# Mutating a minibinder against UPF0102 protein D6727_10425

Target, UPF0102 protein D6727_10425 from Pseudomonadota: MPGPTRSRRRRRPTDTGGDAAHLRAGRRAEQLALAFLRRRGLRLVARNFSCRLGEIDLIMRAGACLVFVEIRYRRDSRRMTPAETIGPAKQRRILRTAQYFLQCHPRYAALALRFDLVALSGPLERVTLSWQRGIFEDAGPA

Starting binder: MRIDLDELDVDDDGNIVQIWEDEDGTLFFFFAKDGDLYVEVLSPDDDDRASEPILIRRLRRRR

Structure prediction before any mutation:
Amino acid sequence: MPGPTRSRRRRRPTDTGGDAAHLRAGRRAEQLALAFLRRRGLRLVARNFSCRLGEIDLIMRAGACLVFVEIRYRRDSRRMTPAETIGPAKQRRILRTAQYFLQCHPRYAALALRFDLVALSGPLERVTLSWQRGIFEDAGPA
Amino acid sequence: MRIDLDELDVDDDGNIVQIWEDEDGTLFFFFAKDGDLYVEVLSPDDDDRASEPILIRRLRRRR
Repeated sequence: MPGPTRSRRRRRPTDTGGDAAHLRAGRRAEQLALAFLRRRGLRLVARNFSCRLGEIDLIMRAGACLVFVEIRYRRDSRRMTPAETIGPAKQRRILRTAQYFLQCHPRYAALALRFDLVALSGPLERVTLSWQRGIFEDAGPA
Repeated sequence: MRIDLDELDVDDDGNIVQIWEDEDGTLFFFFAKDGDLYVEVLSPDDDDRASEPILIRRLRRRR
């Protein structure tokens, strides 16, 4: 079980407080992740869903499954793990934000829920993308 | 445009793929599946209408 709040809340690149190059890189990474997920058969439900509880980068649908996607981009080529990218505090924010989304959109309440990580690394013209499905499952069902 | 297959960083399980963009904005999605290497091409004019995956080689397996 992840420990208590080890990391602080995390903002996605929609924050306008950083420099312009950083914002462009984050937006490009999100576009690439969305394009990739669509090619894998997922349909977009919402982008950059935000409320005071937190934010979710992409909300997608895979058949009877609603998929909440966290996107991370890093220019260096080191790969990231879910633990390295999503600490306990961020994990709780994602879960609470997803619950709020479902309250606002009850038509999705019967769907199975899944939380995914899409990590992109390297130069934007030649990124490596790692897709990890079900990052919050410990002993998940088969 | 030149594509160097030896520079691709993909895994055999399809959990890691590589995306290249050429000067025209065309995206090339390189991925492995069942020990074969594929590319999907998305041109800017096709939106999300992807090409069918194109088998490139069995380069990842050598066997």

All structures and binding outcomes here are computational estimates, and none has been measured.

## 1. V17R/A50D

Binder V17 rests against target F36 and L129, pairing backbones with L129, while binder A50 touches target R39. The predicted call on V17R/A50D: far worse. No reliable bound structure emerges. A charge in the hydrophobic patch may be responsible, though D50 could contribute. The starting binder remains the parent.

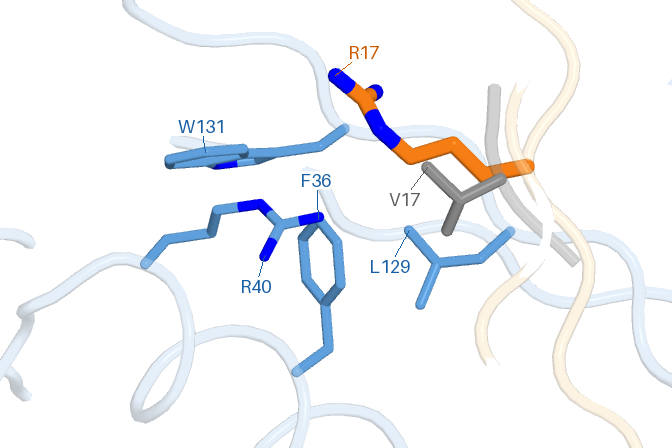
V17R near target F36, R40, L129 and W131, with the old side chain gray, the new orange and target residues blue. In every panel, a dashed line is a polar contact in that particular model; some don't hold up in repeat predictions, and the text doesn't count them.

## 2. Q18T/L42A

Binder Q18 hydrogen-bonds to target T128, and binder L42 grazes target A35 and R39. Predicted binding under Q18T/L42A is improved. T18 only brushes the target and A42 makes no lasting contact, but binder D9, G14 and I16 now engage target T128, R40 and S130, respectively. Smaller side chains may let these neighbors settle closer. This becomes the parent.

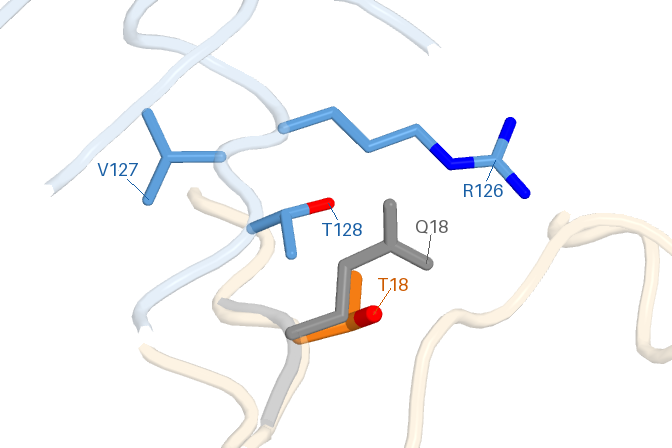
Q18T beside target R126, V127 and T128.

## 3. L27F/E40A

Binder L27 touches target L32, and binder E40 forms a salt bridge with target R39. The variant shows a predicted affinity loss. F27 adds contact with target R28, but A40 hardly reaches R39, so the missing charge pair may outweigh the extra packing.

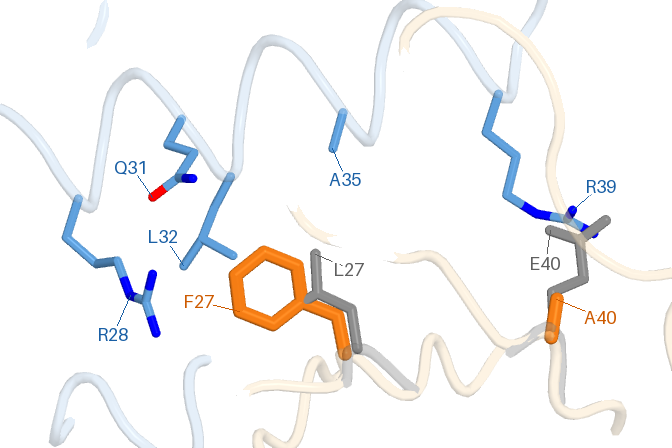
L27F/E40A with target R28, L32 and R39.

## 4. W20Y/F29M

Binder W20 lies against target R126, and binder F29 against target A35, F36 and R39. Computed affinity after W20Y/F29M is improved. Both replacements keep those partners. Target R126 gains a backbone hydrogen bond with binder E7, a salt bridge with D9 and packing from T18, although binder I19 leaves target L32. The smaller ring perhaps helps the binder surround R126. Both mutations carry forward.

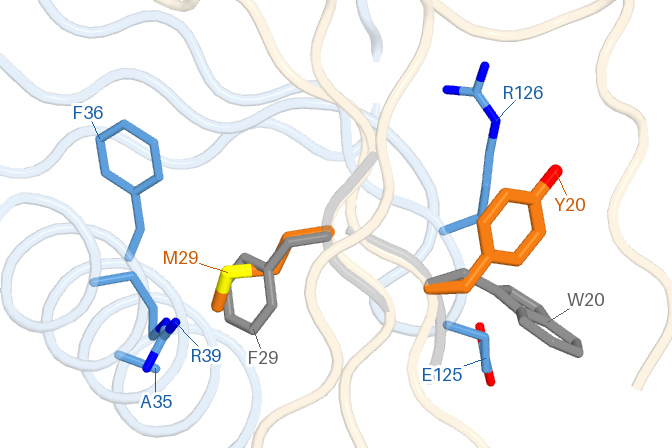
W20Y/F29M with target A35, F36, R39 and R126.

## 5. G14E/V17K

Binder G14 makes a backbone hydrogen bond to target R40, and binder V17 sits on target F36 and L129. With G14E/V17K, the modelled complex is far weaker. The binder cannot be placed reliably. A charge at 17 is again suspect, but losing glycine's flexibility could also matter.

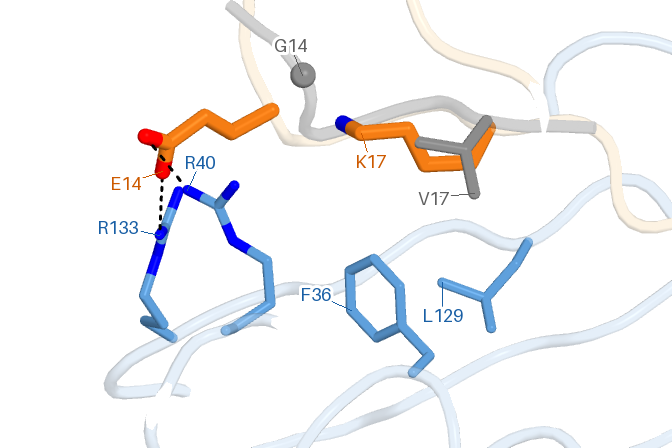
G14E/V17K near target F36, R40, L129 and R133.

## 6. L8I/V17L

Binder L8 grazes target R126, while binder V17 contacts target F36 and L129. The predicted call: worse. L17 keeps valine's contacts, I8 has no lasting partner, and binder D9 and T18 lose their salt bridge and packing with R126. Leucine may fit this strand less well than beta-branched valine, though either mutation could be responsible.

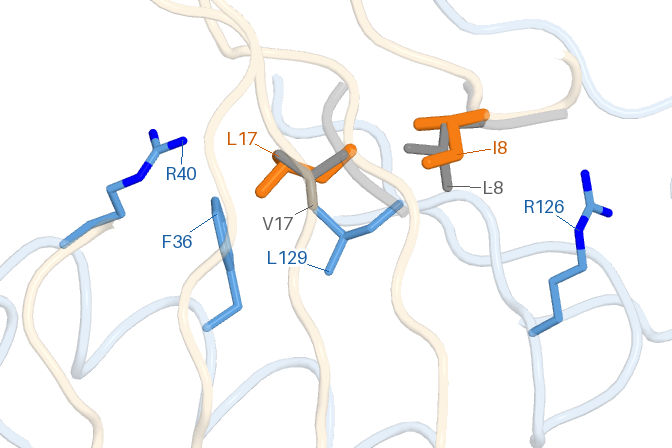
L8I/V17L with target F36, R126 and L129.

## 7. L27F/S51L

Binder L27 meets target L32, and binder S51 makes a backbone hydrogen bond to target R39. Predicted binding under L27F/S51L is impaired. Yet F27 spreads across target R28, Q31, L32 and A35, L51 keeps the bond, and binder I19 and Y20 gain interactions. The contacts do not explain the loss.

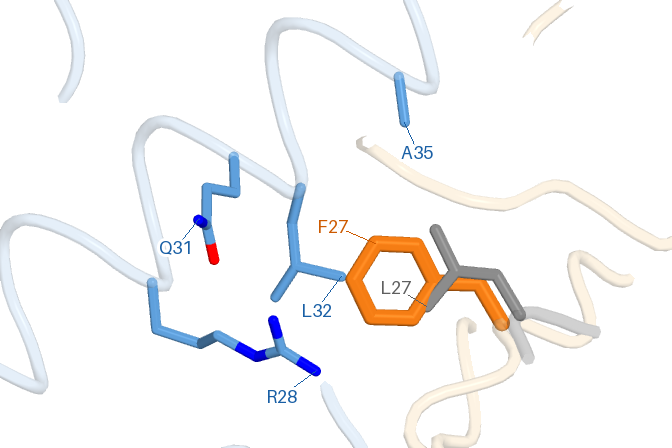
L27F against target R28, Q31, L32 and A35.

## 8. F31D/E40R

Binder F31 brushes target R40, and binder E40 pairs with target R39. The variant gives a predicted affinity loss. D31 forms a salt bridge with target R40, but the binder's new arginine gives up the R39 bridge and sits near that same target R40. Charge reversal probably costs more than D31 returns.

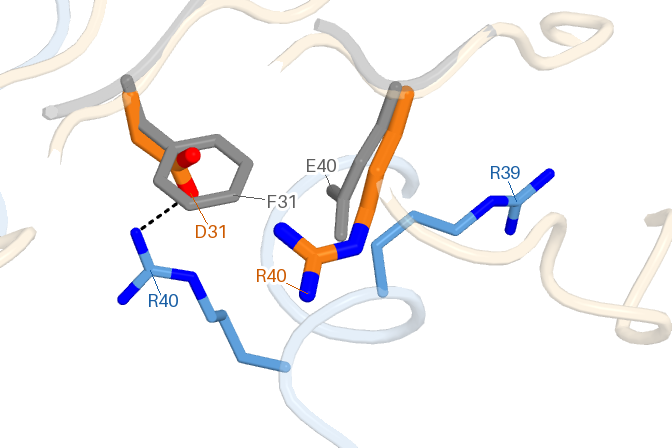
F31D/E40R beside target R39 and R40.

## 9. E21L/R49E

Binder E21 forms a salt bridge with target R28 and pairs backbones with target E125; binder R49 has no stable partner. Expected affinity after E21L/R49E is about unchanged. L21 keeps the backbone bond and leans on R28, perhaps offsetting the lost bridge, while E49 stays unengaged. The parent is retained.

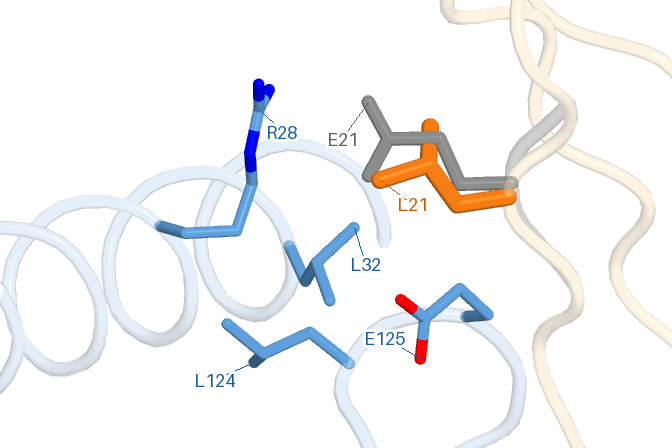
E21L among target R28, L32, L124 and E125.

## 10. Y20W/E21L

Binder Y20 rests on target R126, and binder E21 bonds to target R28 and E125. When Y20W/E21L is introduced, the predicted complex is weaker. W20 still touches R126, but the D9 salt bridge and T18 packing there disappear. L21 behaves as in variant 9, which points toward the bulkier tryptophan.

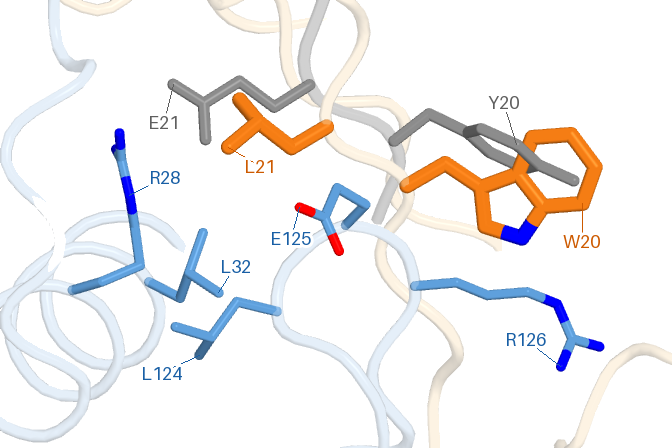
Y20W/E21L with target R28, E125 and R126.

## 11. E21V/D47P

Binder E21 and D47 form salt bridges with target R28 and R38, respectively. The predicted call: better. V21 now meets target L32 and keeps its backbone bond. P47 lies against target A35, R38 and R39, with a backbone hydrogen bond to R39. Binder D48 takes over the R38 bridge, while binder M29 leaves target A35 and F36. New packing or a stiffer loop could explain the gain. This becomes the parent.

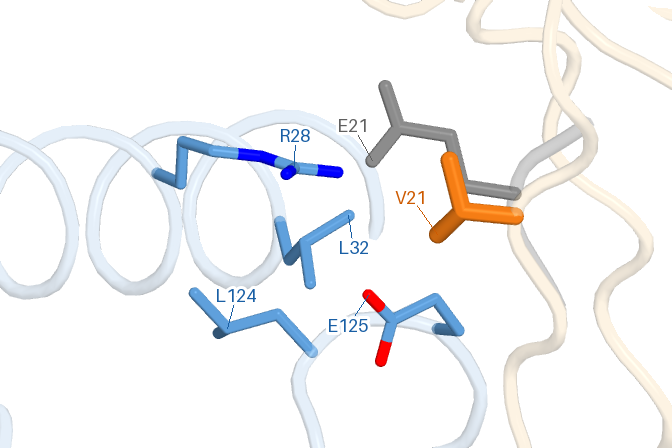
E21V among target R28, L32, L124 and E125.

## 12. I16V/M29F

Binder I16 touches target S130, and binder M29 touches target R39. Predicted binding under I16V/M29F is roughly preserved. V16 keeps its contact, and F29 regains target A35 and F36, but binder L27 loses target L32. These shifts may cancel, and the parent stays.

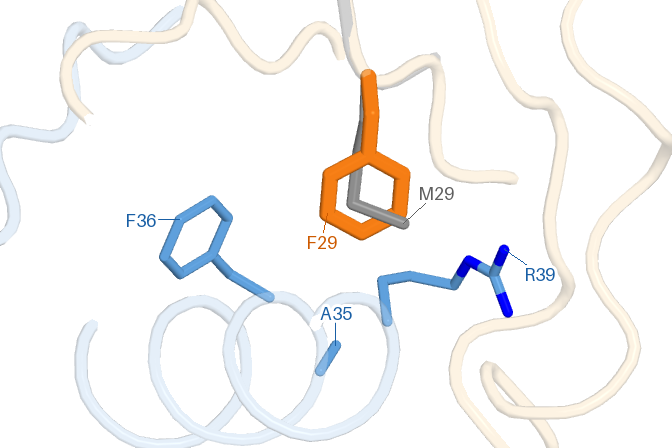
M29F against target A35, F36 and R39.

## 13. Y20W/V21L

Binder Y20 and V21 sit against target R126 and L32, respectively. The variant shows a large predicted affinity loss. W20 only skims R126, and L21 trades L32 for target R28 and E125. Binder E7 and D9 lose their bonds to R126, and binder P47 its bond to target R39. Adjacent larger residues may unseat the strand.

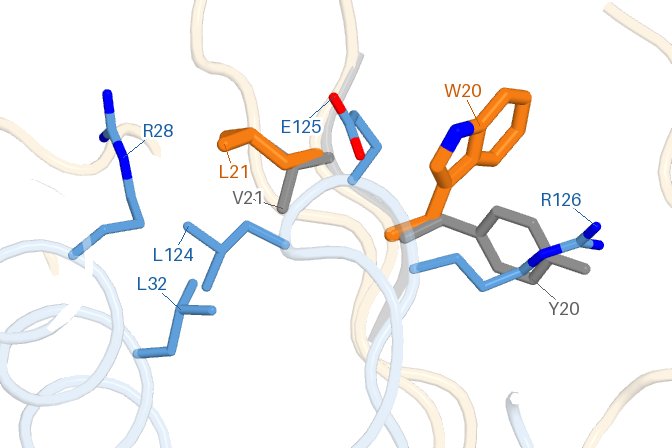
Y20W/V21L with target R28, L32, E125 and R126.

## 14. N15S/E52P

Binder N15 pairs backbones with target W131, while binder E52 makes no persistent contact. Computed affinity after N15S/E52P is essentially unchanged. S15 keeps the pairing and adds a hydrogen bond to target R133, which may gain little over bonding to water. P52 stays unengaged. Neither mutation is kept.

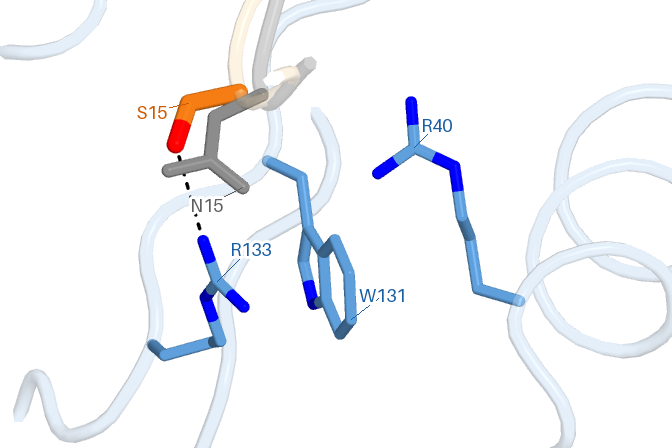
N15S near target R40, W131 and R133.

## 15. I16T/Y20F

Binder I16 contacts target S130, and binder Y20 contacts target R126. With I16T/Y20F, the modelled complex is weaker. T16 makes only glancing contact. F20 stays on R126, but the D9 bridge and T18 packing are lost. Reduced hydrophobic contact at 16, the missing tyrosine hydroxyl, or both may be responsible.

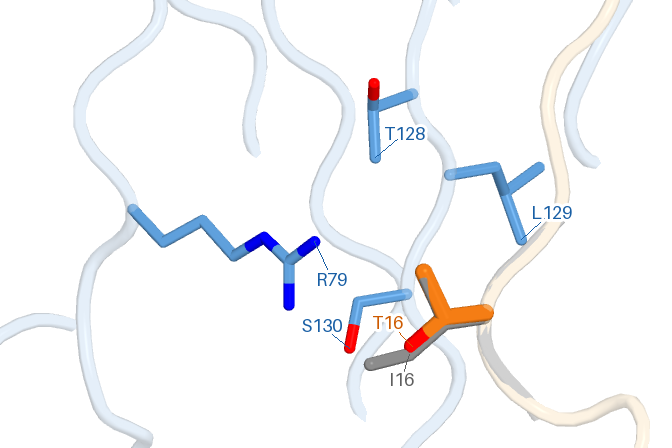
I16T near target R79, T128, L129 and S130.

## 16. N15V/V17M

Binder N15 and V17 pair backbones with target W131 and L129, and V17 also touches target F36. The predicted call: far worse. Those contacts survive, and binder S51 gains a backbone bond to target R39. However, binder G14 and P47 lose their backbone bonds to the target, and I16 leaves target S130. Either replacement may shift the strand and disturb the loops.

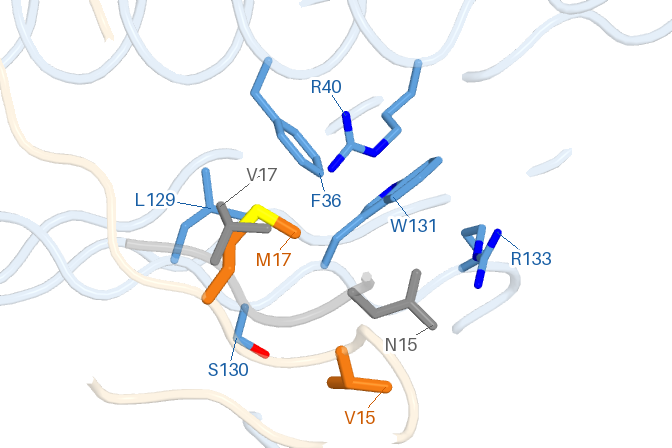
N15V/V17M with target F36, L129, S130 and W131.

## 17. I19M/A50W

Binder I19 contacts target V127 through side chain and backbone, and binder A50 touches target R39. Predicted binding under I19M/A50W is impaired. M19 keeps the backbone bond but turns to target L32, while W50 adds target A35. Despite other new packing, binder V21 and L27 lose L32, and the D9 bridge to target R126 breaks. Methionine may displace its neighbors, though W50 could contribute.

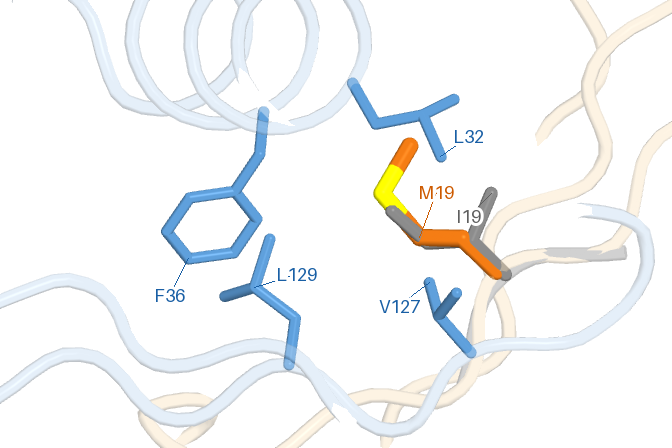
I19M among target L32, F36, V127 and L129.

## What the predictions favor

The best design is variant 11, carrying Q18T/W20Y/E21V/F29M/L42A/D47P. It is predicted to bind far better than the start, with a confidently modelled interface.

Final binder: MRIDLDELDVDDDGNIVTIYVDEDGTLFMFFAKDGDLYVEVASPDDPDRASEPILIRRLRRRR

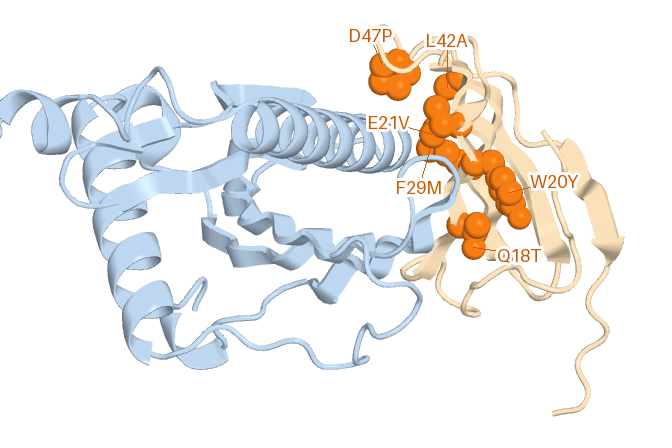
The final complex, with the target pale blue, the binder pale orange and side chains that differ from the start as orange spheres.

The predictions favor a binder strand that extends the target's sheet, with positions 15, 17, 19 and 21 pairing backbones with target W131, L129, V127 and E125. Compact, beta-branched hydrophobic residues suit 16, 17, 19 and 21. Binder T18 and Y20, supported by E7 and D9, suit target R126. Along the target helix, binder L27, methionine or phenylalanine at 29, P47 and A50 supply packing, acidic E40 and D48 meet target R39 and R38, and the G14 backbone meets target R40.

The predictions disfavor charged or longer residues at binder position 17, tryptophan at 20, phenylalanine at 27 and loss of the acid at 40. These preferences are inferred from paired mutations, and added contacts alone do not ensure better predicted binding.